Biochemist: The target is a ribbon-helix-helix domain-containing protein from Alphaproteobacteria: MNVKRSLSLAGHRTSLALEPEFWTAAESLAGQRGQSLAAFVLDIDRTRGARNLASAVRVAVLADLTAPQRAVSSS

The starting antibody Fv, numbered sequentially along each chain, is: VH: QVQLVQSGAEVKKPGSSVKVSCKASGGSLDKHAVIWVRQAPGQGLEWMGRIVPVFGLTNYAQKFQGRVTITADKSTTTAYMELSSLRSEDTAVYYCARAENLSSYNGGGDWGQGTLVTVSS VL: DIQMTQSPSTLSASVGDRVTITCRASQSIYTNLAWYQQKPGKAPKLLIYKASTLQSGVPSRFSGSGSGTEFTLTISSLQPDDFATYYCQQSYLPEGTFGQGTKLEIK

This is the structural model for those sequences.
Amino acid sequence: MNVKRSLSLAGHRTSLALEPEFWTAAESLAGQRGQSLAAFVLDIDRTRGARNLASAVRVAVLADLTAPQRAVSSS
Amino acid sequence: QVQLVQSGAEVKKPGSSVKVSCKASGGSLDKHAVIWVRQAPGQGLEWMGRIVPVFGLTNYAQKFQGRVTITADKSTTTAYMELSSLRSEDTAVYYCARAENLSSYNGGGDWGQGTLVTVSS
Amino acid sequence: DIQMTQSPSTLSASVGDRVTITCRASQSIYTNLAWYQQKPGKAPKLLIYKASTLQSGVPSRFSGSGSGTEFTLTISSLQPDDFATYYCQQSYLPEGTFGQGTKLEIK
């Protein structure tokens, strides 16, 4: 069951519908990166090519949870 | 303050299965991975597997693939590890740990007390 | 599969000593390295993650360093509570391999 949310992506309002699990994961991953949810989704929007945004967000969440970790020291 | 409480010690015969529970109280598993680690008597730590409870997403060490099943029940905030076809080598203390976040592969600051599983004929 | 090798296997030291434990990975894990302390009959305790980040509540005499394939855990002034076994764990791949452990004993 999808939950619709409105986000401001680079000054444009975008409506995005995801399953509750994916909203929870996206918020958690954004927080781990020190980003707002909108900034996290914007990064995905910029690199998705022809893929629709909801699909791109789901794929990005999956990749983050299963890929080899790469430590990027931010301190 | 989250506390991970594991089920009690078990004595099993070779060829049987064991299912160890790991209940989180005072917190949740929604935004955390859970890992399972074992330690045979006098030996080091051995990583067994991981679950991301919010998705039921699992990873297993290849050594245990086909014998281990890790699950979670969100309604009771409990993770489970089931190991089948038990051998004497599976005698160990089994630990669960709640990772600091969804994507972490190491254990976090919250560990269960351990469950001794003894496999003997 | 990533192998983690700790050295030394056993270390004898006195209260007040500076001690260093080394962990080597069979391939680069960048900074994806955790250190744990374990006392007999107890669960492991996370000390350090991401090679150098101190876990909340861990005394500042513990520190971690390194990247790539070589990592160190340092205790700047050993306290009686620090006699335990120490493990490193790579967290680069989902199958988070542990080192074999270093037992720190009172001299």
């Amino acid at each position: 069951m999808n939950v619709k949310r409105s986000l401001s992506l680079a000054g444009h309002r975008t409506s995005l519908a995801l399953e509750p699990e994916f909203w929870t994961a996206a918020e958690s991953l954004a927080g781990q990166r020190g980003q707002s949810l909108a900034a996290f989704v914007l990064d995905i929007d910029r690199t998705r090519g022809a893929r629709n945004l909801a699909s791109a967000v789901r794929v990005a969440v999956l990749a983050d949870l299963t890929a080899p970790q790469r430590a990027v020291s931010s301190s | 303050q989250v506390q991970l409480v594991q089920s009690g010690a078990e004595v099993k015969k070779p060829g049987s299965s064991v299912k160890v529970s790991c209940k989180a109280s005072g917190g949740s598993l929604d935004k955390h991975a859970v890992i399972w680690v074992r330690q045979a008597p006098g030996q080091g730590l051995e990583w067994m597997g991981r679950i991301v409870p919010v998705f039921g997403l699992t990873n297993y060490a290849q050594k245990f693939q086909g014998r281990v099943t890790i699950t979670a029940d969100k309604s009771t905030t409990t993770a489970y590890m089931e190991l089948s076809s038990l051998r004497s080598e599976d005698t160990a203390v089994y630990y669960c740990a709640r990772a600091e976040n969804l994507s972490s592969y190491n254990g976090g600051g919250d560990w269960g007390q351990g469950t001794l599983v003894t496999v003997s004929s | 599969d990533i192998q983690m090798t700790q050295s030394p296997s056993t270390l004898s030291a006195s209260v007040g000593d500076r001690v260093t434990i080394t962990c080597r990975a069979s391939q680069s894990i960048y900074t994806n390295l955790a250190w744990y302390q374990q006392k007999p009959g107890k669960a492991p305790k996370l000390l350090i993650y991401k090679a150098s980040t101190l876990q909340s509540g861990v005394p500042s005499r513990f520190s971690g360093s390194g990247s790539g394939t070589e990592f160190t855990l340092t205790i700047s002034s050993l306290q009686p509570d620090d006699f335990a076994t120490y493990y490193c764990q790579q967290s680069y791949l989902p199958e988070g391999t542990f080192g074999q452990g270093t037992k720190l004993e009172i001299k």

Structural biologist: Every structure and binding outcome here comes from computation rather than experiment.

Biochemist: What does light S91P do in CDR-L3?

Structural biologist: This design is expected to be a much weaker binder. Light Ser91 only grazes target Gln69, yet with proline no reliable complex is predicted. That faint contact doesn't explain so large a loss.

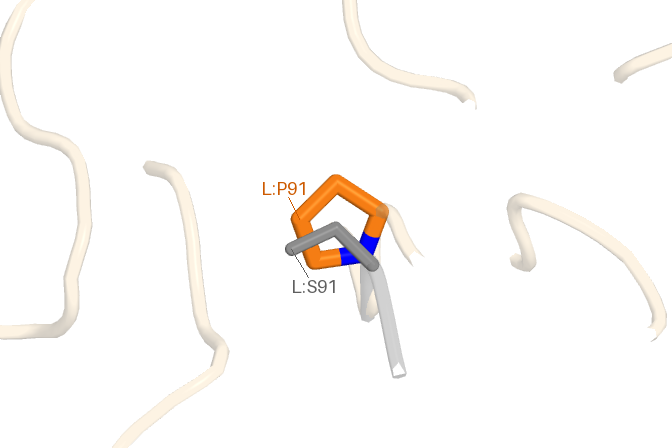
Light S91P on the parent pose, old side chain gray and new orange, with no target residue (otherwise blue) close enough to draw. Throughout, dashed lines are the polar contacts of just the one model drawn; some don't hold up in repeat predictions, and the text doesn't count them.

Biochemist: And heavy L57N, in CDR-H2?

Structural biologist: Again, a much weaker binder is expected. Heavy Leu57 rests against target Leu65 and Thr66, while the asparagine design has no dependable pose. A polar amide probably suits this greasy patch poorly.

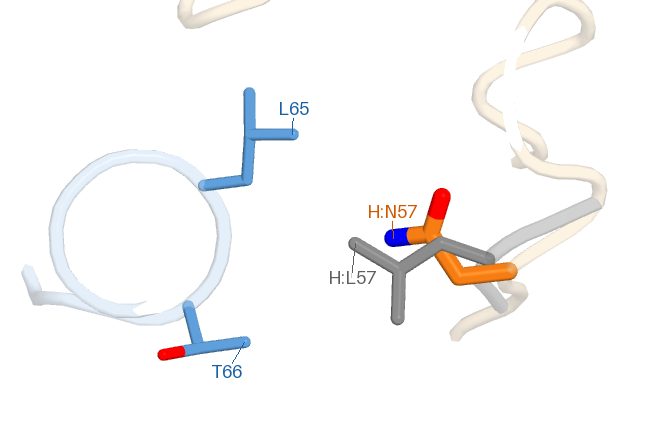
Heavy L57N beside target Leu65 and Thr66.

Biochemist: What about light T31D, in CDR-L1?

Structural biologist: It is expected to be a stronger binder and becomes the parent sequence. Neither side chain touches the target consistently. Light Pro94 gains contact with target Thr66, so the benefit may be indirect.

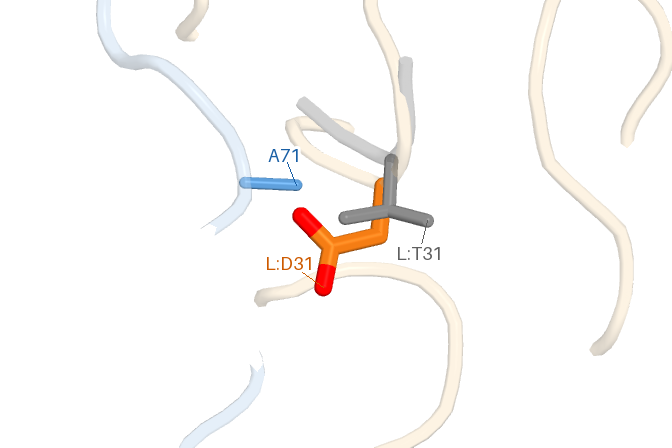
Light T31D near target Ala71.

Biochemist: How does heavy S103D fare in CDR-H3?

Structural biologist: Expect a far weaker binder. Heavy Ser103 hydrogen-bonds to target Gln32 and, through its backbone, to target Gln69. With aspartate, the antibody can't be placed confidently, perhaps because a negative charge is unwelcome near target Asp64.

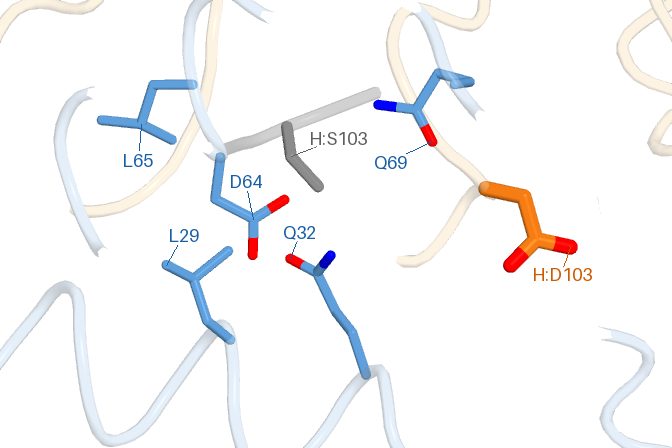
Heavy S103D on the parent pose, among target Gln32, Asp64 and Gln69.

Biochemist: And heavy N101S+S103Y+Y105N, all in that loop?

Structural biologist: That is also expected to be a much weaker binder. Heavy Tyr103 reaches target Ala25, Leu29 and Leu65 but loses serine's hydrogen bond to target Gln32, which heavy Ser101 scarcely contacts. Heavy Asn105 gives up tyrosine's bonds to the target backbone at Leu65 and Ala67. No single mutation can take the blame.

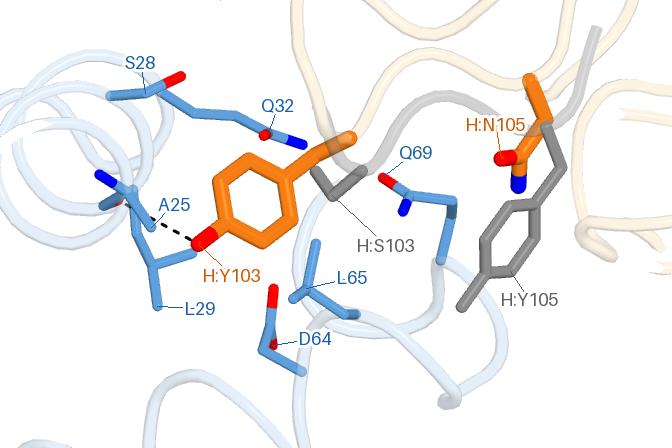
Heavy S103Y+Y105N with target Ala25, Gln32, Leu65 and Gln69.

Biochemist: What happens with heavy L102F?

Structural biologist: The prediction is a much weaker binder. Heavy Leu102 sits against target Ala25, and phenylalanine adds target Ser28, Leu29 and Leu65, while light Pro94 leaves target Thr66. The ring may shift the fit, so more contact needn't help.

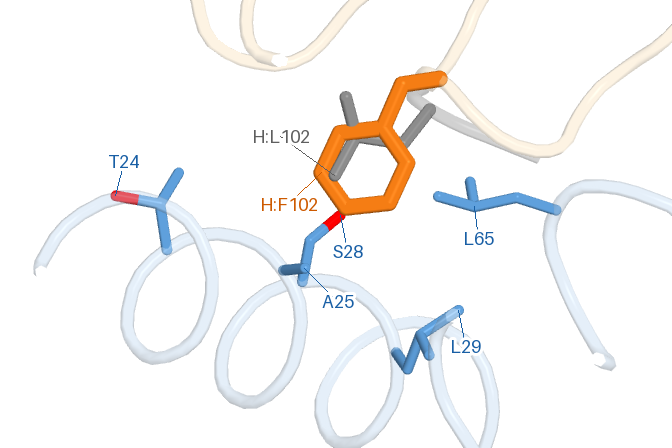
Heavy L102F against target Ala25, Ser28, Leu29 and Leu65.

Biochemist: And the same swap in CDR-L3, light L93F?

Structural biologist: It too is expected to be a far weaker binder. Leucine lies against target Pro68, which phenylalanine merely brushes. Heavy Tyr105 and light Pro94 also lose packing on target Ala67 and Thr66, respectively, suggesting that the ring fits poorly.

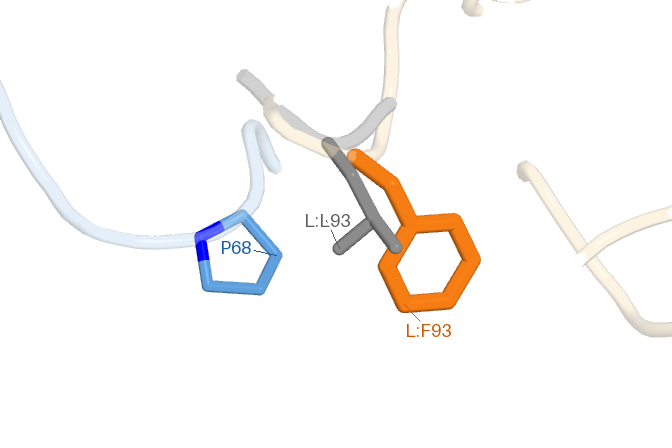
Light L93F beside target Pro68.

Biochemist: What about heavy V54N+F55N+S103H?

Structural biologist: A much weaker binder is expected, with no settled pose. In the parent sequence, heavy Val54 touches target Glu21, and heavy Phe55 covers target Glu21, Phe22, Ala25, Val61 and Leu65. Two amides plausibly spoil that packing, though histidine could also disrupt heavy Ser103's hydrogen bonds.

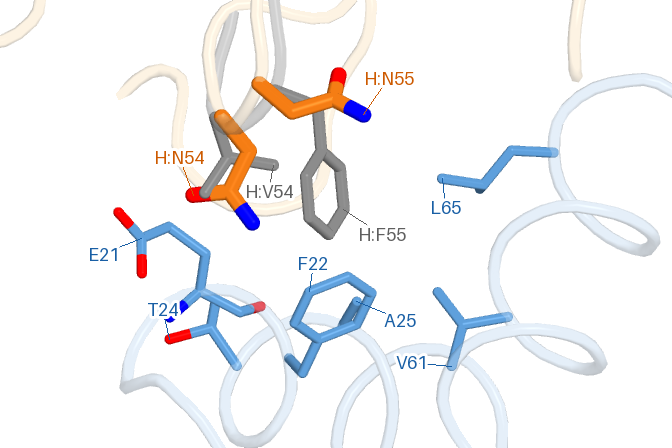
Heavy V54N+F55N on the parent pose, near target Glu21, Phe22 and Val61.

Biochemist: How does heavy F55L do?

Structural biologist: This design is expected to be a stronger binder, and it becomes the parent sequence. Leucine keeps only target Glu21 and Phe22, but heavy Val54 takes over target Thr24 from heavy Lys31, and heavy Leu102's backbone gains a hydrogen bond to target Gln32. A smaller hydrophobe may let its neighbors settle better.

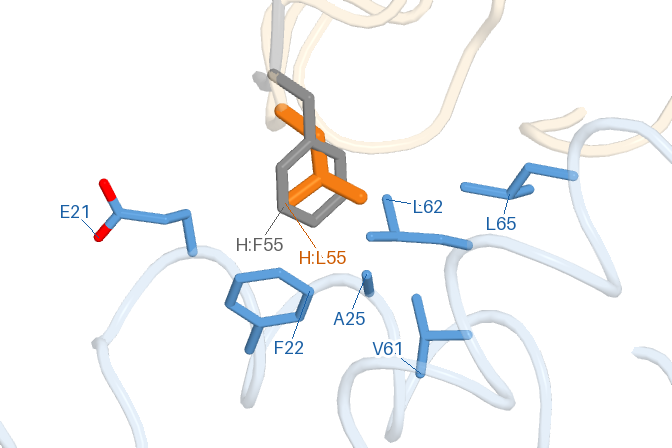
Heavy F55L with target Glu21, Phe22, Ala25, Val61 and Leu65.

Biochemist: And heavy L55V?

Structural biologist: Valine is expected to make a weaker binder. It keeps target Phe22 but trades Glu21 for Leu62, so leucine's longer reach seems useful.

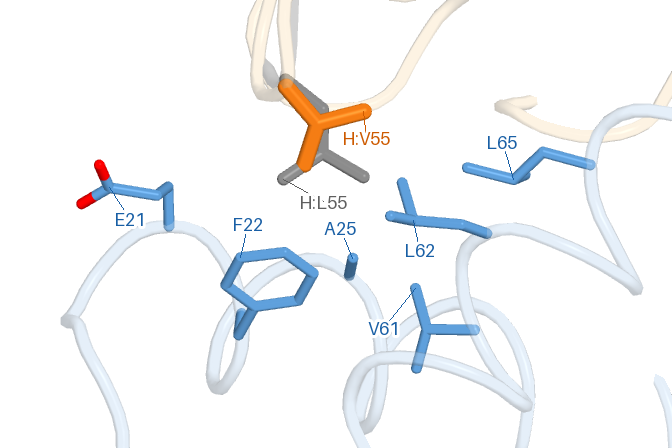
Heavy L55V with target Glu21, Phe22 and Leu62.

Biochemist: What comes of heavy S104M + light N32Y+S91P?

Structural biologist: Expect a much weaker binder, lacking a reliable pose. Light Asn32 hydrogen-bonds to the backbone of target Gln69 in the parent sequence, while both serines contribute little contact. Proline is a suspect, given its earlier effect alone, but isn't isolated here.

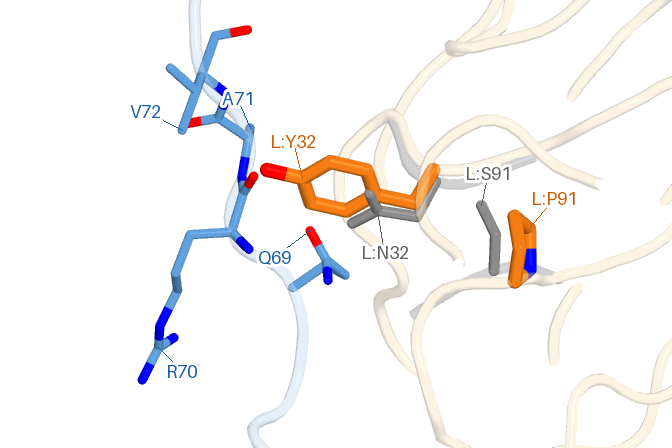
Light N32Y+S91P on the parent pose, near target Gln69, Arg70 and Ala71.

Biochemist: And heavy L55N+L102T + light Y92M?

Structural biologist: That is expected to be a far weaker binder, again without a trustworthy pose. The two leucines cover target Glu21, Phe22, Ala25 and Ser28, and light Tyr92 lies along target Pro68 and Gln69. Losing hydrophobic and aromatic packing together is a likely cause.

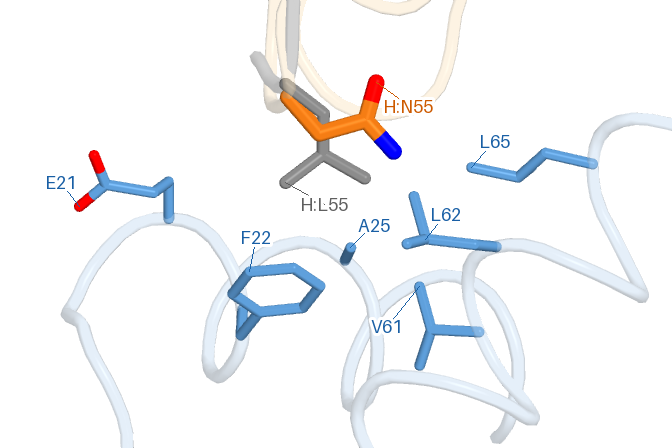
Heavy L55N on the parent pose, facing target Glu21 and Phe22.

Biochemist: What does heavy S103T do?

Structural biologist: Predicted binding is about unchanged, so the parent sequence stays. Threonine preserves the hydrogen bonds to target Gln32 and Gln69, suggesting that either small hydroxyl side chain serves.

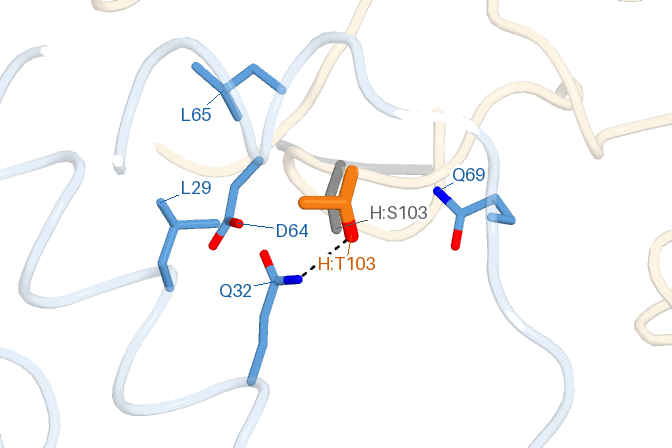
Heavy S103T with target Gln32 and Gln69.

Biochemist: And light N32Y alone?

Structural biologist: It is expected to be a comparable binder and isn't kept. Tyrosine still touches target Gln69 and adds Arg70, while the hydrogen bond moves from the backbone of the first to that of the second, apparently an even trade.

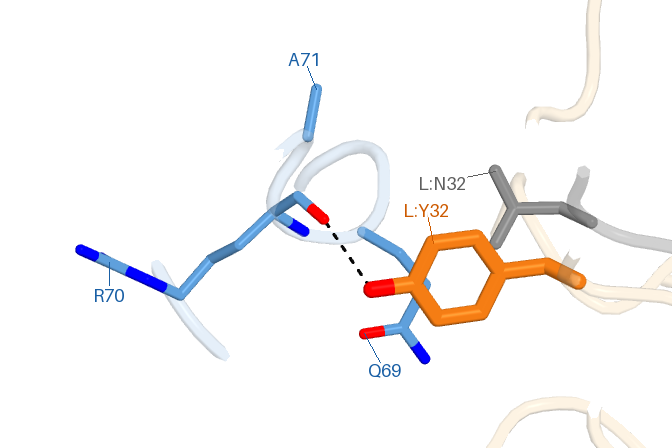
Light N32Y beside target Gln69, Arg70 and Ala71.

Biochemist: What about heavy L57I+Y105S + light N32Y?

Structural biologist: A stronger binder is expected, and all three enter the parent sequence. Heavy Ile57 keeps target Leu65 and swaps Thr66 for Leu62. Heavy Ser105 loses tyrosine's bonds to the target backbone but still touches target Gln69. Light Tyr32 engages target Arg70, and light Pro94 gains target Ala67. Since light N32Y alone is neutral, the gain presumably involves one or both heavy mutations.

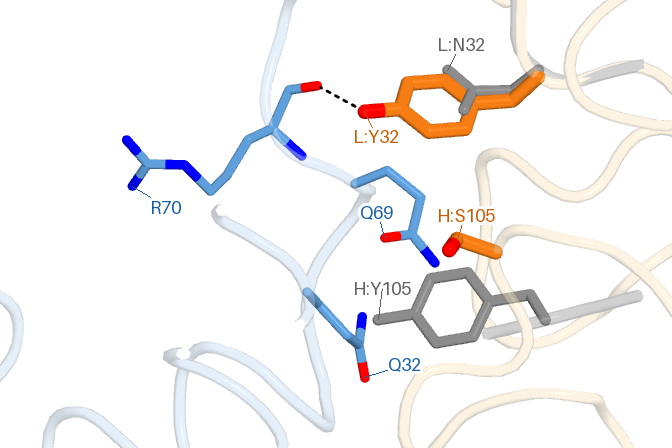
Heavy Y105S + light N32Y near target Gln32, Gln69 and Arg70, with the old binder laid onto the new pose.

Biochemist: How does heavy S103T + light S91P+L93T compare?

Structural biologist: It is expected to bind about equally well, and isn't adopted. Heavy Thr103 still bonds to target Gln32 and Gln69, and light Thr93 keeps target Pro68. Light Ser91's backbone now bonds to target Gln69 in the parent sequence, and proline preserves that. Its earlier cost seems to depend on context.

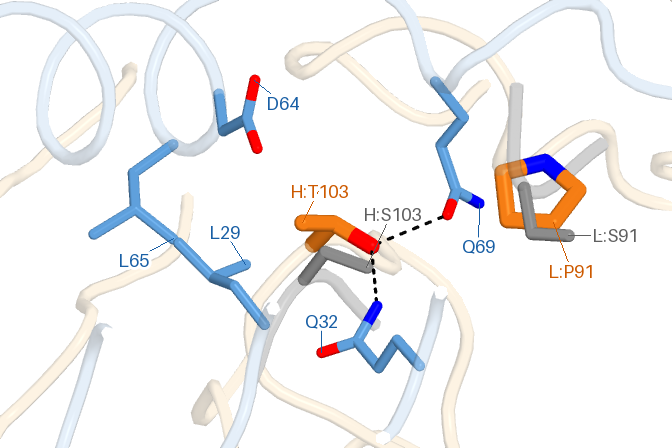
Heavy S103T + light S91P with target Gln32 and Gln69.

Biochemist: And heavy L102V + light L93Q+P94S?

Structural biologist: This is expected to be a much weaker binder, with no convincing pose. Heavy Leu102 contacts target Ala25, Ser28 and Leu65, while light Leu93 and Pro94 cover target Thr66 through Pro68. Shorter or more polar replacements may loosen both patches.

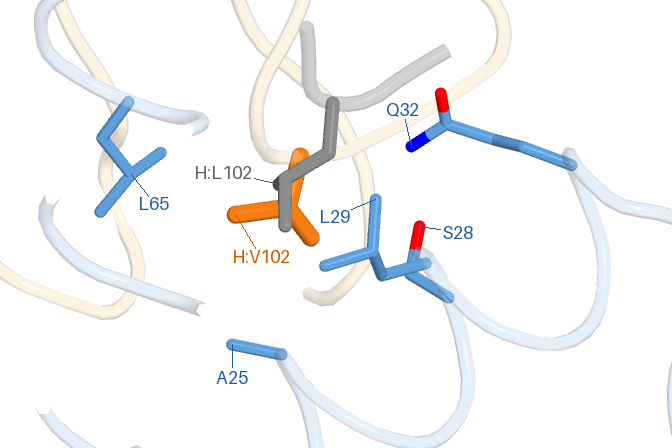
Heavy L102V near target Ala25, Ser28 and Leu65.

Biochemist: What of heavy S103T+S104M + light L93T?

Structural biologist: Expect a similar binder, leaving the parent sequence in place. Heavy Thr103 bonds to both target glutamines, light Thr93 meets target Pro68, and heavy Met104, like serine, only skims target Gln69.

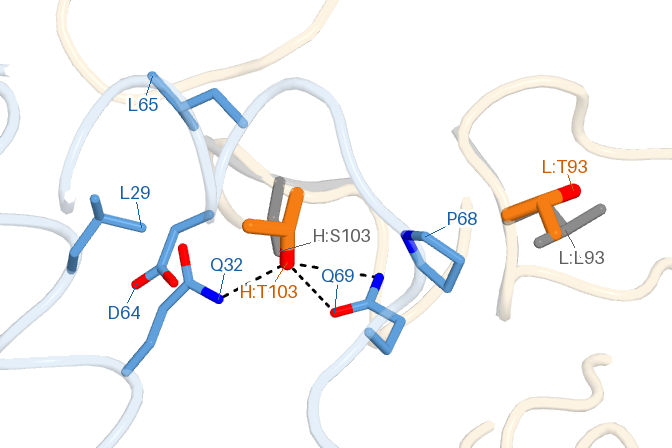
Heavy S103T + light L93T with target Gln32, Pro68 and Gln69.

Biochemist: Which design is best overall?

Structural biologist: Heavy F55L+L57I+Y105S + light T31D+N32Y, which is expected to be a much stronger binder than the start: VH: QVQLVQSGAEVKKPGSSVKVSCKASGGSLDKHAVIWVRQAPGQGLEWMGRIVPVLGITNYAQKFQGRVTITADKSTTTAYMELSSLRSEDTAVYYCARAENLSSSNGGGDWGQGTLVTVSS VL: DIQMTQSPSTLSASVGDRVTITCRASQSIYDYLAWYQQKPGKAPKLLIYKASTLQSGVPSRFSGSGSGTEFTLTISSLQPDDFATYYCQQSYLPEGTFGQGTKLEIK

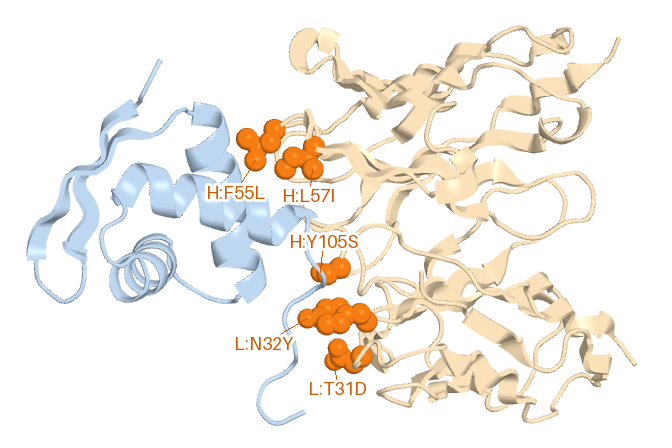
The final complex, target pale blue and binder pale orange, with side chains that differ from the start as orange spheres.

Biochemist: So what does this target want?

Structural biologist: On its helices, the predictions favor medium-sized aliphatic side chains: heavy Leu55 against target Glu21 and Phe22, heavy Ile57 or Leu57 against target Leu65, and heavy Leu102 against target Ala25 and Ser28. They also favor serine or threonine at heavy 103, bridging target Gln32 and Gln69 with hydrogen bonds.

Along the target's loop, the favored design uses light Tyr92, Leu93 and Pro94 for packing, with threonine tolerated at light 93. The backbones of light 91 and 92 bond to target Gln69, and light Tyr32 bonds to the backbone of target Arg70. Light Asp31 is favored without steady contact, and heavy Ser105 has support only in combination.

The predictions disfavor phenylalanine at heavy 102 or light 93, valine at heavy 55, asparagine at heavy 57 and aspartate at heavy 103, and proline at light 91 is risky. Fit appears to matter more than how much surface a side chain touches.